Interviewer: The target is a bacterial YfcL family protein: MQIERAENLLQWLLSEEDCENDDRRFYCSYLIAHTSLAMSDSVSDSNFFSTMAQSLLETLDKDKLSDQDKTGINSLWLEACDL

The starting nanobody, numbered sequentially, is: QVQLVESGGGLVQAGGSLRLACIASGRTISDYSVAWFRQAPGKEREFVAAITWFRDITYYGESVKGRFTISRDNAKNTVYLQMNRLKPEDTAVYFCAAIEPLVLRPDPEEYYDFWGQGTQVTVSS

The two are predicted to dock like this:
Amino acid sequence: MQIERAENLLQWLLSEEDCENDDRRFYCSYLIAHTSLAMSDSVSDSNFFSTMAQSLLETLDKDKLSDQDKTGINSLWLEACDL
Amino acid sequence: QVQLVESGGGLVQAGGSLRLACIASGRTISDYSVAWFRQAPGKEREFVAAITWFRDITYYGESVKGRFTISRDNAKNTVYLQMNRLKPEDTAVYFCAAIEPLVLRPDPEEYYDFWGQGTQVTVSS
């Protein structure tokens, strides 16, 4: 089983984190942490995206995030999923 | 619990440099995101710089970008703030602060649970 799409997504986030916009850097760092956790036990891309969907639903509500941050993270996630 | 002690403060002429150290004990500093804040007399506490527990991502307040550098030395259980091209407006008590590994914005002071006592930095003209 391969997680090729997940690996490409992580590499894209790492590249995007190298930017001057501190908001985008933070959104990248948030998703990198969650992506890294979801990849650690995933045996397929389907497994990975299922785990990511569940993780983001739980953590975006629970974490100390403004409405702007939640919107920014979700928008970045949509960009990443179009890869 | 982690205990933090700042050192390296003092008097320096404008244009000069200082290196502050935030020395941790009780716990390993590598498990924490660490930030520096400063407070000048009569002003609110201001975010200066942070380094994250995960991947050592650094953030800087706008007034110090390009002049200050935060770094971590896990072997010495210490986080440093290198302050270059100091200005009189950098005069303040500098505090280090730490938070357990959460992915949070680095600049709200209310997110940090563990604080040092502060070290005075005075920049003369």
């Amino acid at each position: 089983m391969q997680i090729e799409r997940a690996e490409n997504l992580l590499q894209w986030l790492l590249s995007e984190e190298d930017c001057e916009n501190d908001d985008r850097r933070f959104y990248c760092s948030y998703l990198i942490a969650h992506t890294s956790l979801a990849m650690s036990d995933s045996v397929s891309d389907s497994n990975f995206f299922s785990t990511m969907a569940q993780s983001l639903l739980e953590t975006l509500d629970k974490d100390k995030l403004s409405d702007q941050d939640k919107t920014g993270i979700n928008s970045l996630w949509l960009e990443a999923c179009d890869l | 619990q982690v205990q933090l002690v700042e050192s390296g403060g003092g008097l320096v002429q404008a244009g000069g440099s200082l290196r502050l150290a935030c020395i941790a004990s009780g716990r390993t500093i590598s498990d924490y995101s660490v930030a520096w804040f400063r407070q000048a007399p009569g002003k609110e506490r201001e975010f200066v710089a942070a380094i994250t527990w995960f991947r050592d991502i650094t953030y800087y307040g706008e007034s110090v970008k390009g002049r200050f550098t935060i770094s971590r030395d896990n072997a010495k259980n210490t986080v440093y703030l290198q302050m270059n091209r100091l200005k009189p407006e950098d005069t303040a008590v500098y505090f280090c602060a730490a938070i357990e590994p959460l992915v949070l914005r680095p600049d709200p002071e209310e997110y940090y649970d563990f604080w040092g006592q502060g070290t005075q930095v005075t920049v003369s003209s």

Designer: All structures and outcomes here are computed predictions, and none is confirmed by experiment.

Interviewer: What happens with the first candidate, Y59K+V103P?

Designer: The binder's Y59, in CDR2, rests against target R25, and its V103, in CDR3, against target Y30. The candidate ranks far worse than the start and cannot be placed reliably on the target. Lysine may be repelled by the arginine, or proline may distort the loop, but their effects cannot be separated.

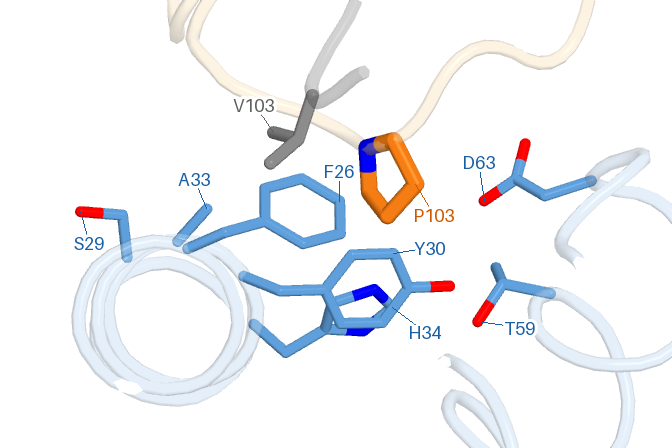
V103P, with the old side chain in gray, the new one in orange, and target residues including F26, Y30 and A33 in blue. Throughout, dashed lines are the polar contacts of just the one model drawn; the discussion ignores those that don't recur across predictions.

Interviewer: What about R55G+L104V?

Designer: R55, in CDR2, forms a salt bridge with target E17 and lies against target I32, while L104, in CDR3, touches target K64. The modelled interface deteriorates, leaving no dependable pose. Losing the charge pair is a plausible cause, though valine may contribute.

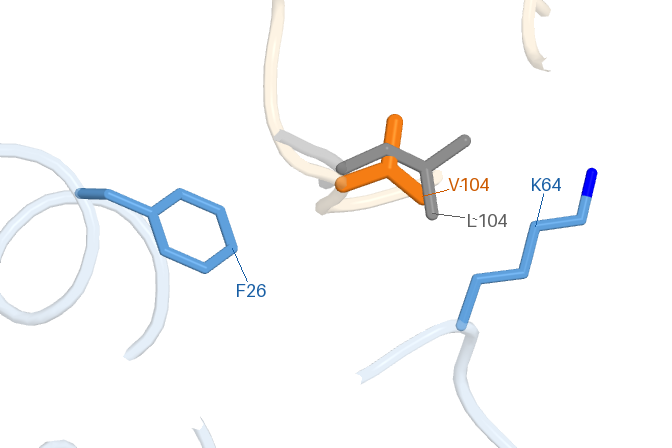
L104V beside target F26 and K64.

Interviewer: And I57V+L104I?

Designer: I57, in CDR2, leans on target E17, and binder L104 on target K64. This pair ranks better and becomes the running best. V57 only grazes target E17, R25 and S29, and I104 keeps the K64 contact. Binder Y111 now hydrogen-bonds to target K64 through its own backbone, where before it bonded to the lysine's backbone. These conservative substitutions may ease the fit, but neither can be credited alone.

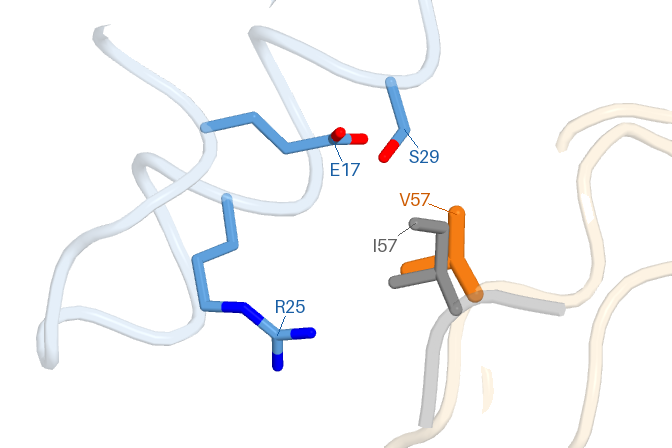
I57V among target E17, R25 and S29.

Interviewer: How does Y59L fare?

Designer: In the running best, Y59 lies against target R25 and hydrogen-bonds to target S29. Leucine is computed to be strongly unfavorable, and the binder's placement becomes uncertain. It has neither the flat ring nor the hydroxyl, which probably both help here.

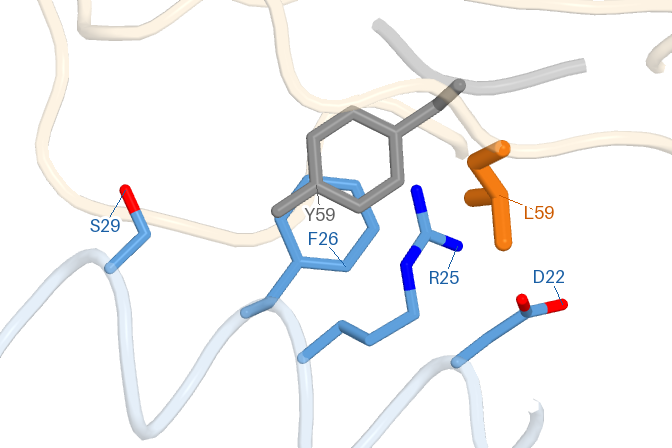
Y59L with target D22, R25, F26 and S29.

Interviewer: What does R105P do?

Designer: R105, in CDR3, forms salt bridges with target D23 and D69, presses against target F26 and D69, and hydrogen-bonds to target Y27. With proline, the modelled interface deteriorates sharply. No trustworthy pose emerges, presumably because the aspartates lose their positive partner and the loop is constrained.

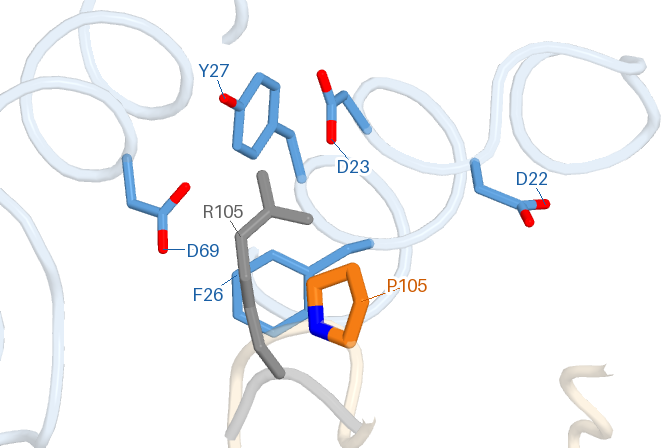
R105P overlaid on the earlier design's pose, near target D23, F26, Y27 and D69.

Interviewer: And R55T?

Designer: Binder R55 pairs with target E17 and touches target I32. The candidate ranks far worse, with no reliable arrangement to inspect. A short, neutral threonine probably cannot replace arginine's attraction to the glutamate.

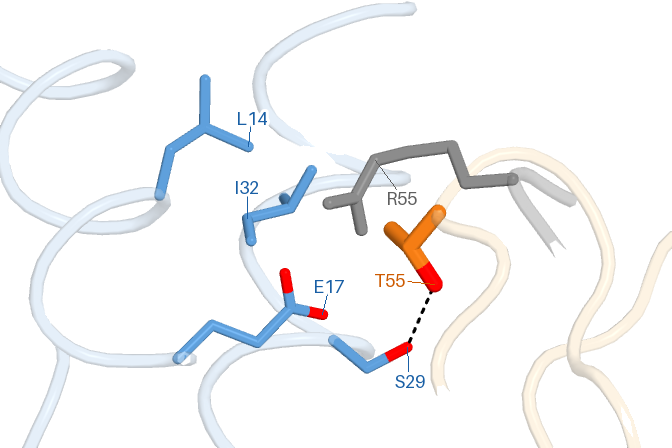
R55T near target L14, E17, S29 and I32.

Interviewer: What comes of R105I?

Designer: It replaces the arginine that meets target D23, D69, F26 and Y27, and is computed to be highly unfavorable. The binder's position is unresolved. Isoleucine could in principle suit a phenylalanine neighbor, so hydrophobic bulk seems insufficient beside these aspartates.

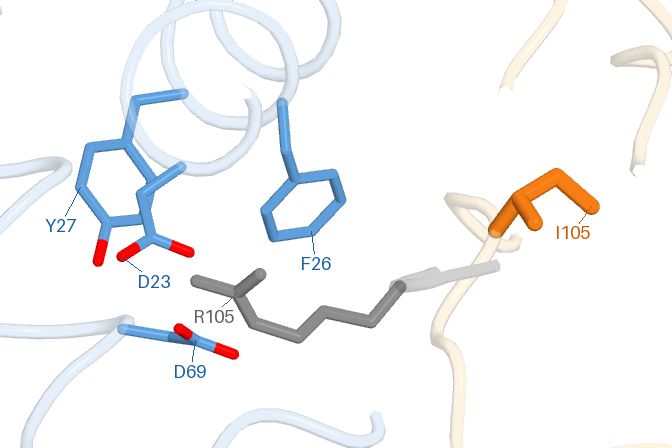
R105I superimposed on the earlier design's pose, with target D23, F26, Y27 and D69.

Interviewer: How about V103M?

Designer: Binder V103 touches target Y30. The modelled interface improves with methionine, which is carried forward. M103 keeps that contact and also reaches target S29 and A33. Its longer, flexible side chain likely covers helix surface beyond valine's reach.

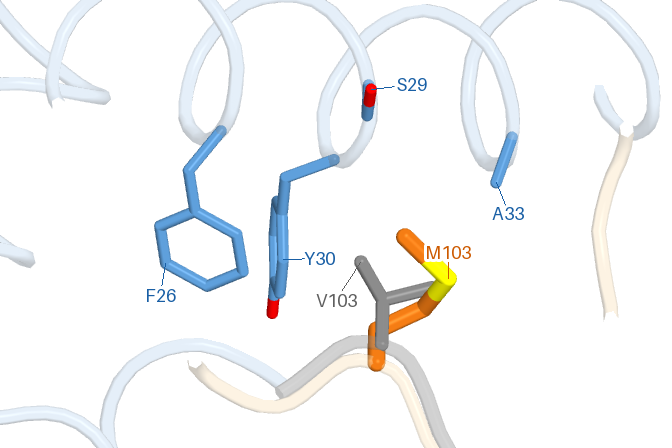
V103M alongside target F26, S29, Y30 and A33.

Interviewer: What is the effect of F54Y?

Designer: F54, in CDR2, sits against target I32 and A33. The candidate ranks about the same, so phenylalanine stays. Tyrosine preserves that packing and adds a hydrogen bond to target S36, which may only repay the cost of taking its hydroxyl away from water.

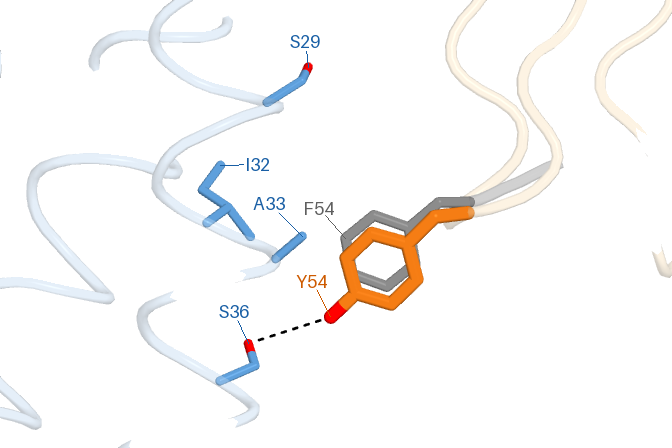
F54Y with target S29, I32, A33 and S36.

Interviewer: And R55T+Y59F?

Designer: Binder R55 contacts target E17 and I32, and binder Y59 now rests on target D22 and R25. Together the substitutions rank far worse. T55 hydrogen-bonds to target S29 and touches I32 and A33, while F59 meets target R25 and F26. Binder F54 trades target I32 for S36, and binder V57 settles against target E17 and S29. These contacts apparently cannot make up for the lost salt bridge. R55T is already very unfavorable alone, so the share of Y59F is unclear.

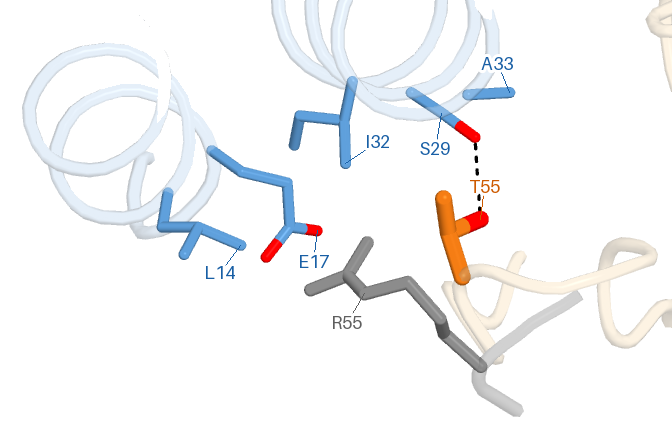
R55T amid target E17, S29, I32 and A33.

Interviewer: What about R55G by itself?

Designer: This removes the side chain reaching target E17 and I32. The modelled interface deteriorates greatly, and no pose is convincing. Along with the threonine result, that suggests the position needs arginine's charge and length.

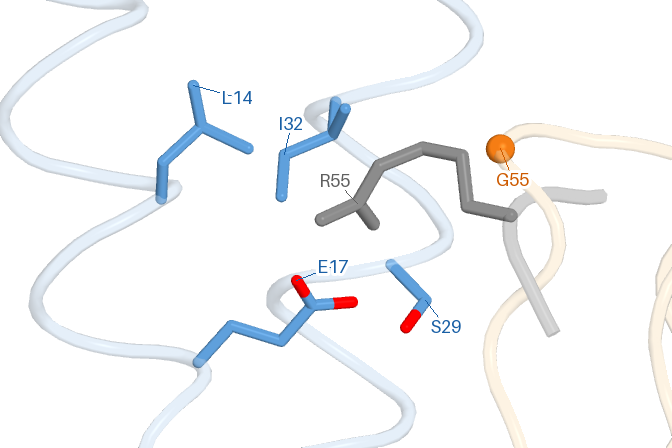
R55G near target L14, E17, S29 and I32.

Interviewer: How does R105K fare?

Designer: Binder R105 bridges target D23 and D69, lies on target F26 and hydrogen-bonds to target Y27. Lysine is computed to be favorable and joins the running best. It retains the salt bridges and fits against D23, F26 and D69, without the Y27 bond. Given proline and isoleucine, positive charge looks like the main requirement. The added packing against D23 may explain lysine's advantage.

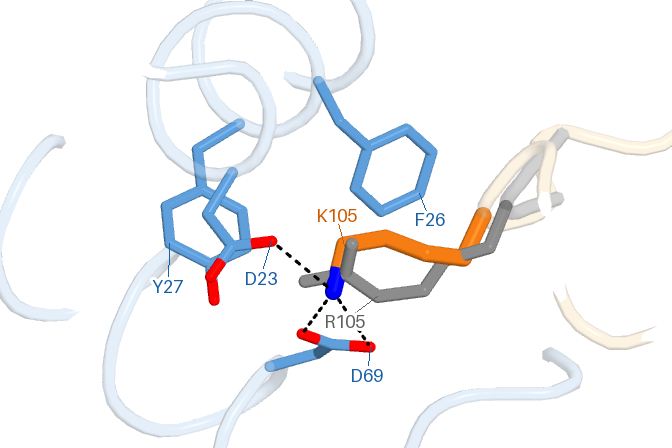
R105K among target D23, F26, Y27 and D69.

Interviewer: And Y59M?

Designer: The binder's tyrosine covers target D22 and R25. Methionine ranks far worse and keeps only D22. Binder F54 and R55 gain packing on target S29, and R55 on target E17, but binder M103 loses target S29 and A33, and binder K105 its packing on target D23. The tyrosine may therefore help seat both loops.

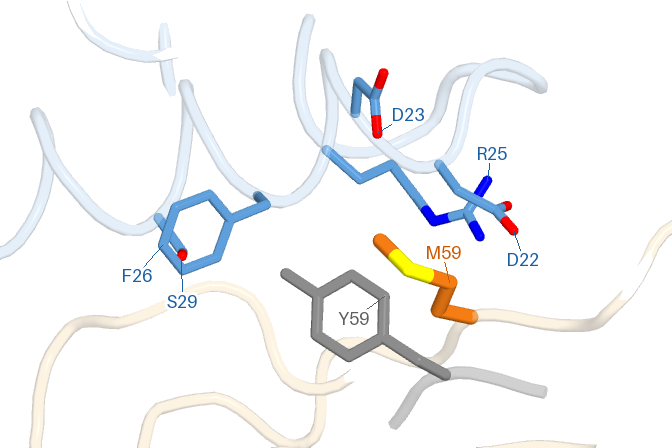
Y59M beside target D22, R25, F26 and S29.

Interviewer: What happens with D113Q?

Designer: D113, in CDR3, forms a salt bridge with target K64 in the running best. The substitution is computed to be strongly unfavorable. Glutamine finds no lasting contact with the target, and binder Y111 loses its backbone hydrogen bond to K64. The negative charge probably holds this stretch of loop against the lysine.

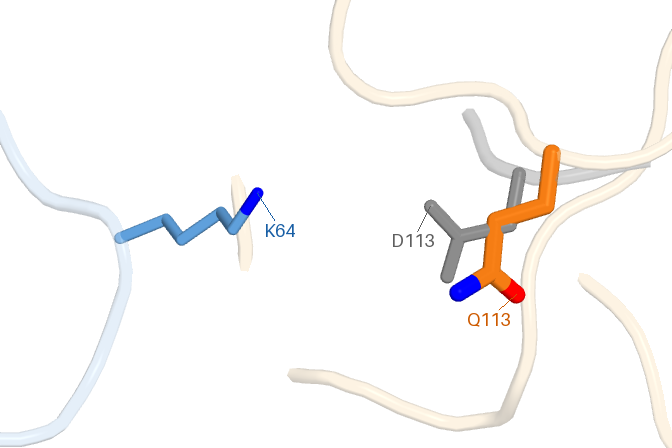
D113Q next to target K64.

Interviewer: And K105P?

Designer: Binder K105 pairs with target D23 and D69 and touches target F26. This candidate ranks far worse, and its placement is uncertain. As with R105P, the likely cause is lost charge, perhaps compounded by a stiffer backbone.

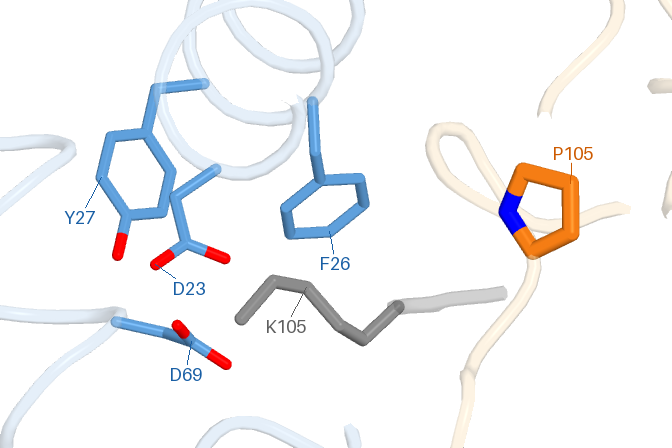
K105P laid over the earlier design's pose, with target D23, F26, Y27 and D69.

Interviewer: What does V57Y+Y59W do?

Designer: Binder V57 just brushes target E17, R25 and S29, while binder Y59 lies on target D22 and R25. The modelled interface deteriorates severely. Y57 hydrogen-bonds to target E17 and presses on E17 and S29, and W59 contacts target R25 and F26. Meanwhile binder R55 leaves target I32, and K65, in the binder's framework, loses its salt bridge to target D22. The larger rings may displace their neighbors, though either could be responsible.

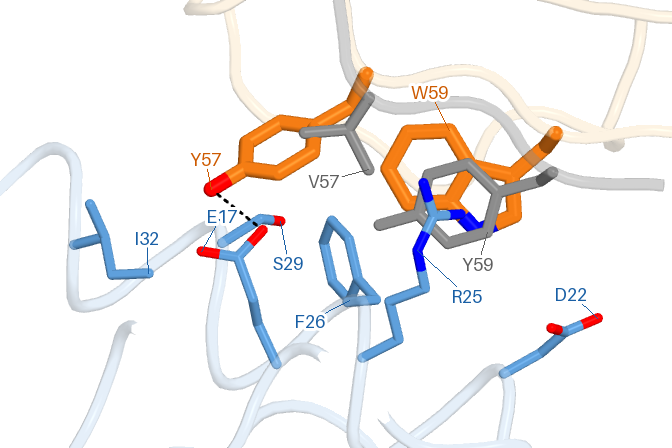
V57Y+Y59W with target E17, D22, R25, F26, S29 and I32.

Interviewer: How about Y111I?

Designer: Y111, in CDR3, rests against target K64 and hydrogen-bonds to it through the binder's backbone. Isoleucine ranks far worse, with no dependable pose. Although a backbone bond needs no particular side chain, the ring may support the lysine and the loop shape that allows the bond.

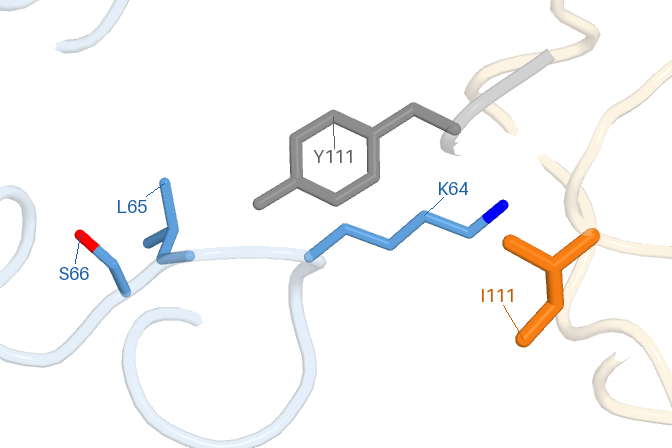
Y111I overlaid on the earlier design's pose, near target K64, L65 and S66.

Interviewer: And M103S+D113P?

Designer: Binder M103 spans target S29, Y30 and A33, and binder D113 pairs with target K64. The combination is computed to be highly unfavorable. Serine retains only Y30, and proline has no consistent target contact. Binder K105 also loses its packing on target D23, and binder Y111 its backbone bond to target K64. Reduced coverage and lost charge may both matter, with the latter echoing D113Q.

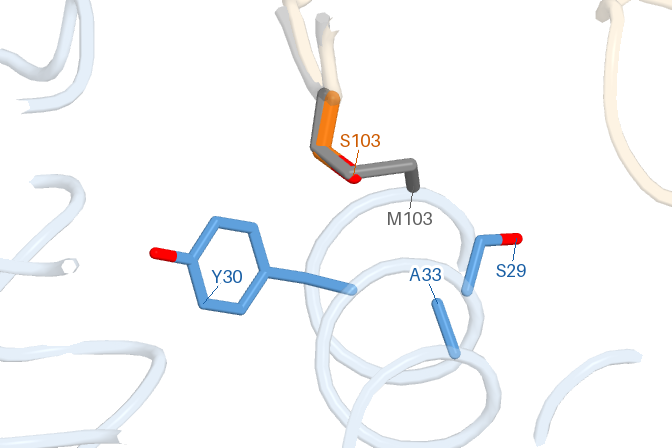
M103S beside target S29, Y30 and A33.

Interviewer: What does F54Y do now that binder K105 is present?

Designer: Binder F54 still sits on target I32 and A33. The ranking is essentially unchanged, and the running best stays. This time tyrosine touches only A33, without the bond to target S36. The contacts do not explain the tie, but both comparisons suggest the hydroxyl adds little.

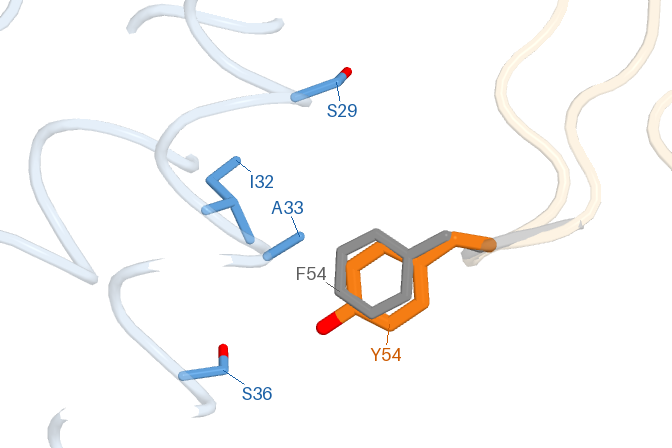
F54Y near target S29, I32, A33 and S36.

Interviewer: Which design is best overall?

Designer: The one carrying I57V+V103M+L104I+R105K. It ranks far better than the start, and its interface is predicted with moderate confidence. Its sequence is: QVQLVESGGGLVQAGGSLRLACIASGRTISDYSVAWFRQAPGKEREFVAAITWFRDVTYYGESVKGRFTISRDNAKNTVYLQMNRLKPEDTAVYFCAAIEPLMIKPDPEEYYDFWGQGTQVTVSS

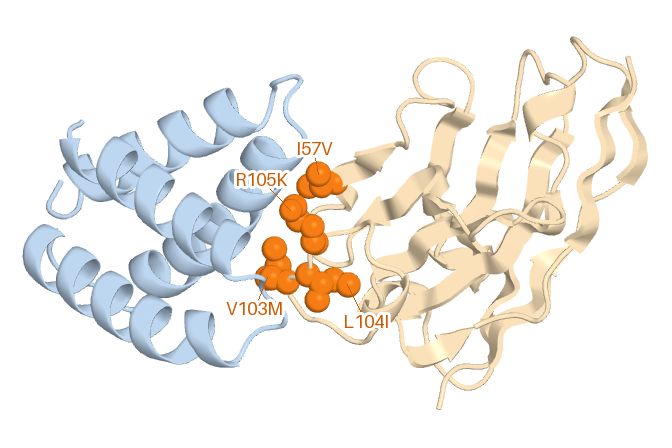
The whole final complex, with the target in pale blue, the binder in pale orange and the side chains that differ from the start as orange spheres.

Interviewer: What does this target want from a binder?

Designer: The predictions favor complementary charges around a closely covered helix. On the binder, that means R55 for target E17, a positive residue at 105, preferably lysine, for target D23 and D69, and D113 for target K64. Binder K65 also pairs with target D22, and the backbone of binder T58 bonds to target R25, though neither position is varied.

For packing, they favor the binder's Y59 against target D22 and R25, Y111 against target K64, a long, flexible methionine at 103 over target S29, Y30 and A33, and phenylalanine or tyrosine at 54 near target A33. Binder V57 and I104 are supported only as a pair.

They argue against neutral residues at binder positions 55, 105 and 113, and against replacing Y59 or Y111. Every candidate with a new proline in CDR3 ranks far worse, although each also alters a contacting side chain. New contacts are also best avoided when they cost an existing salt bridge.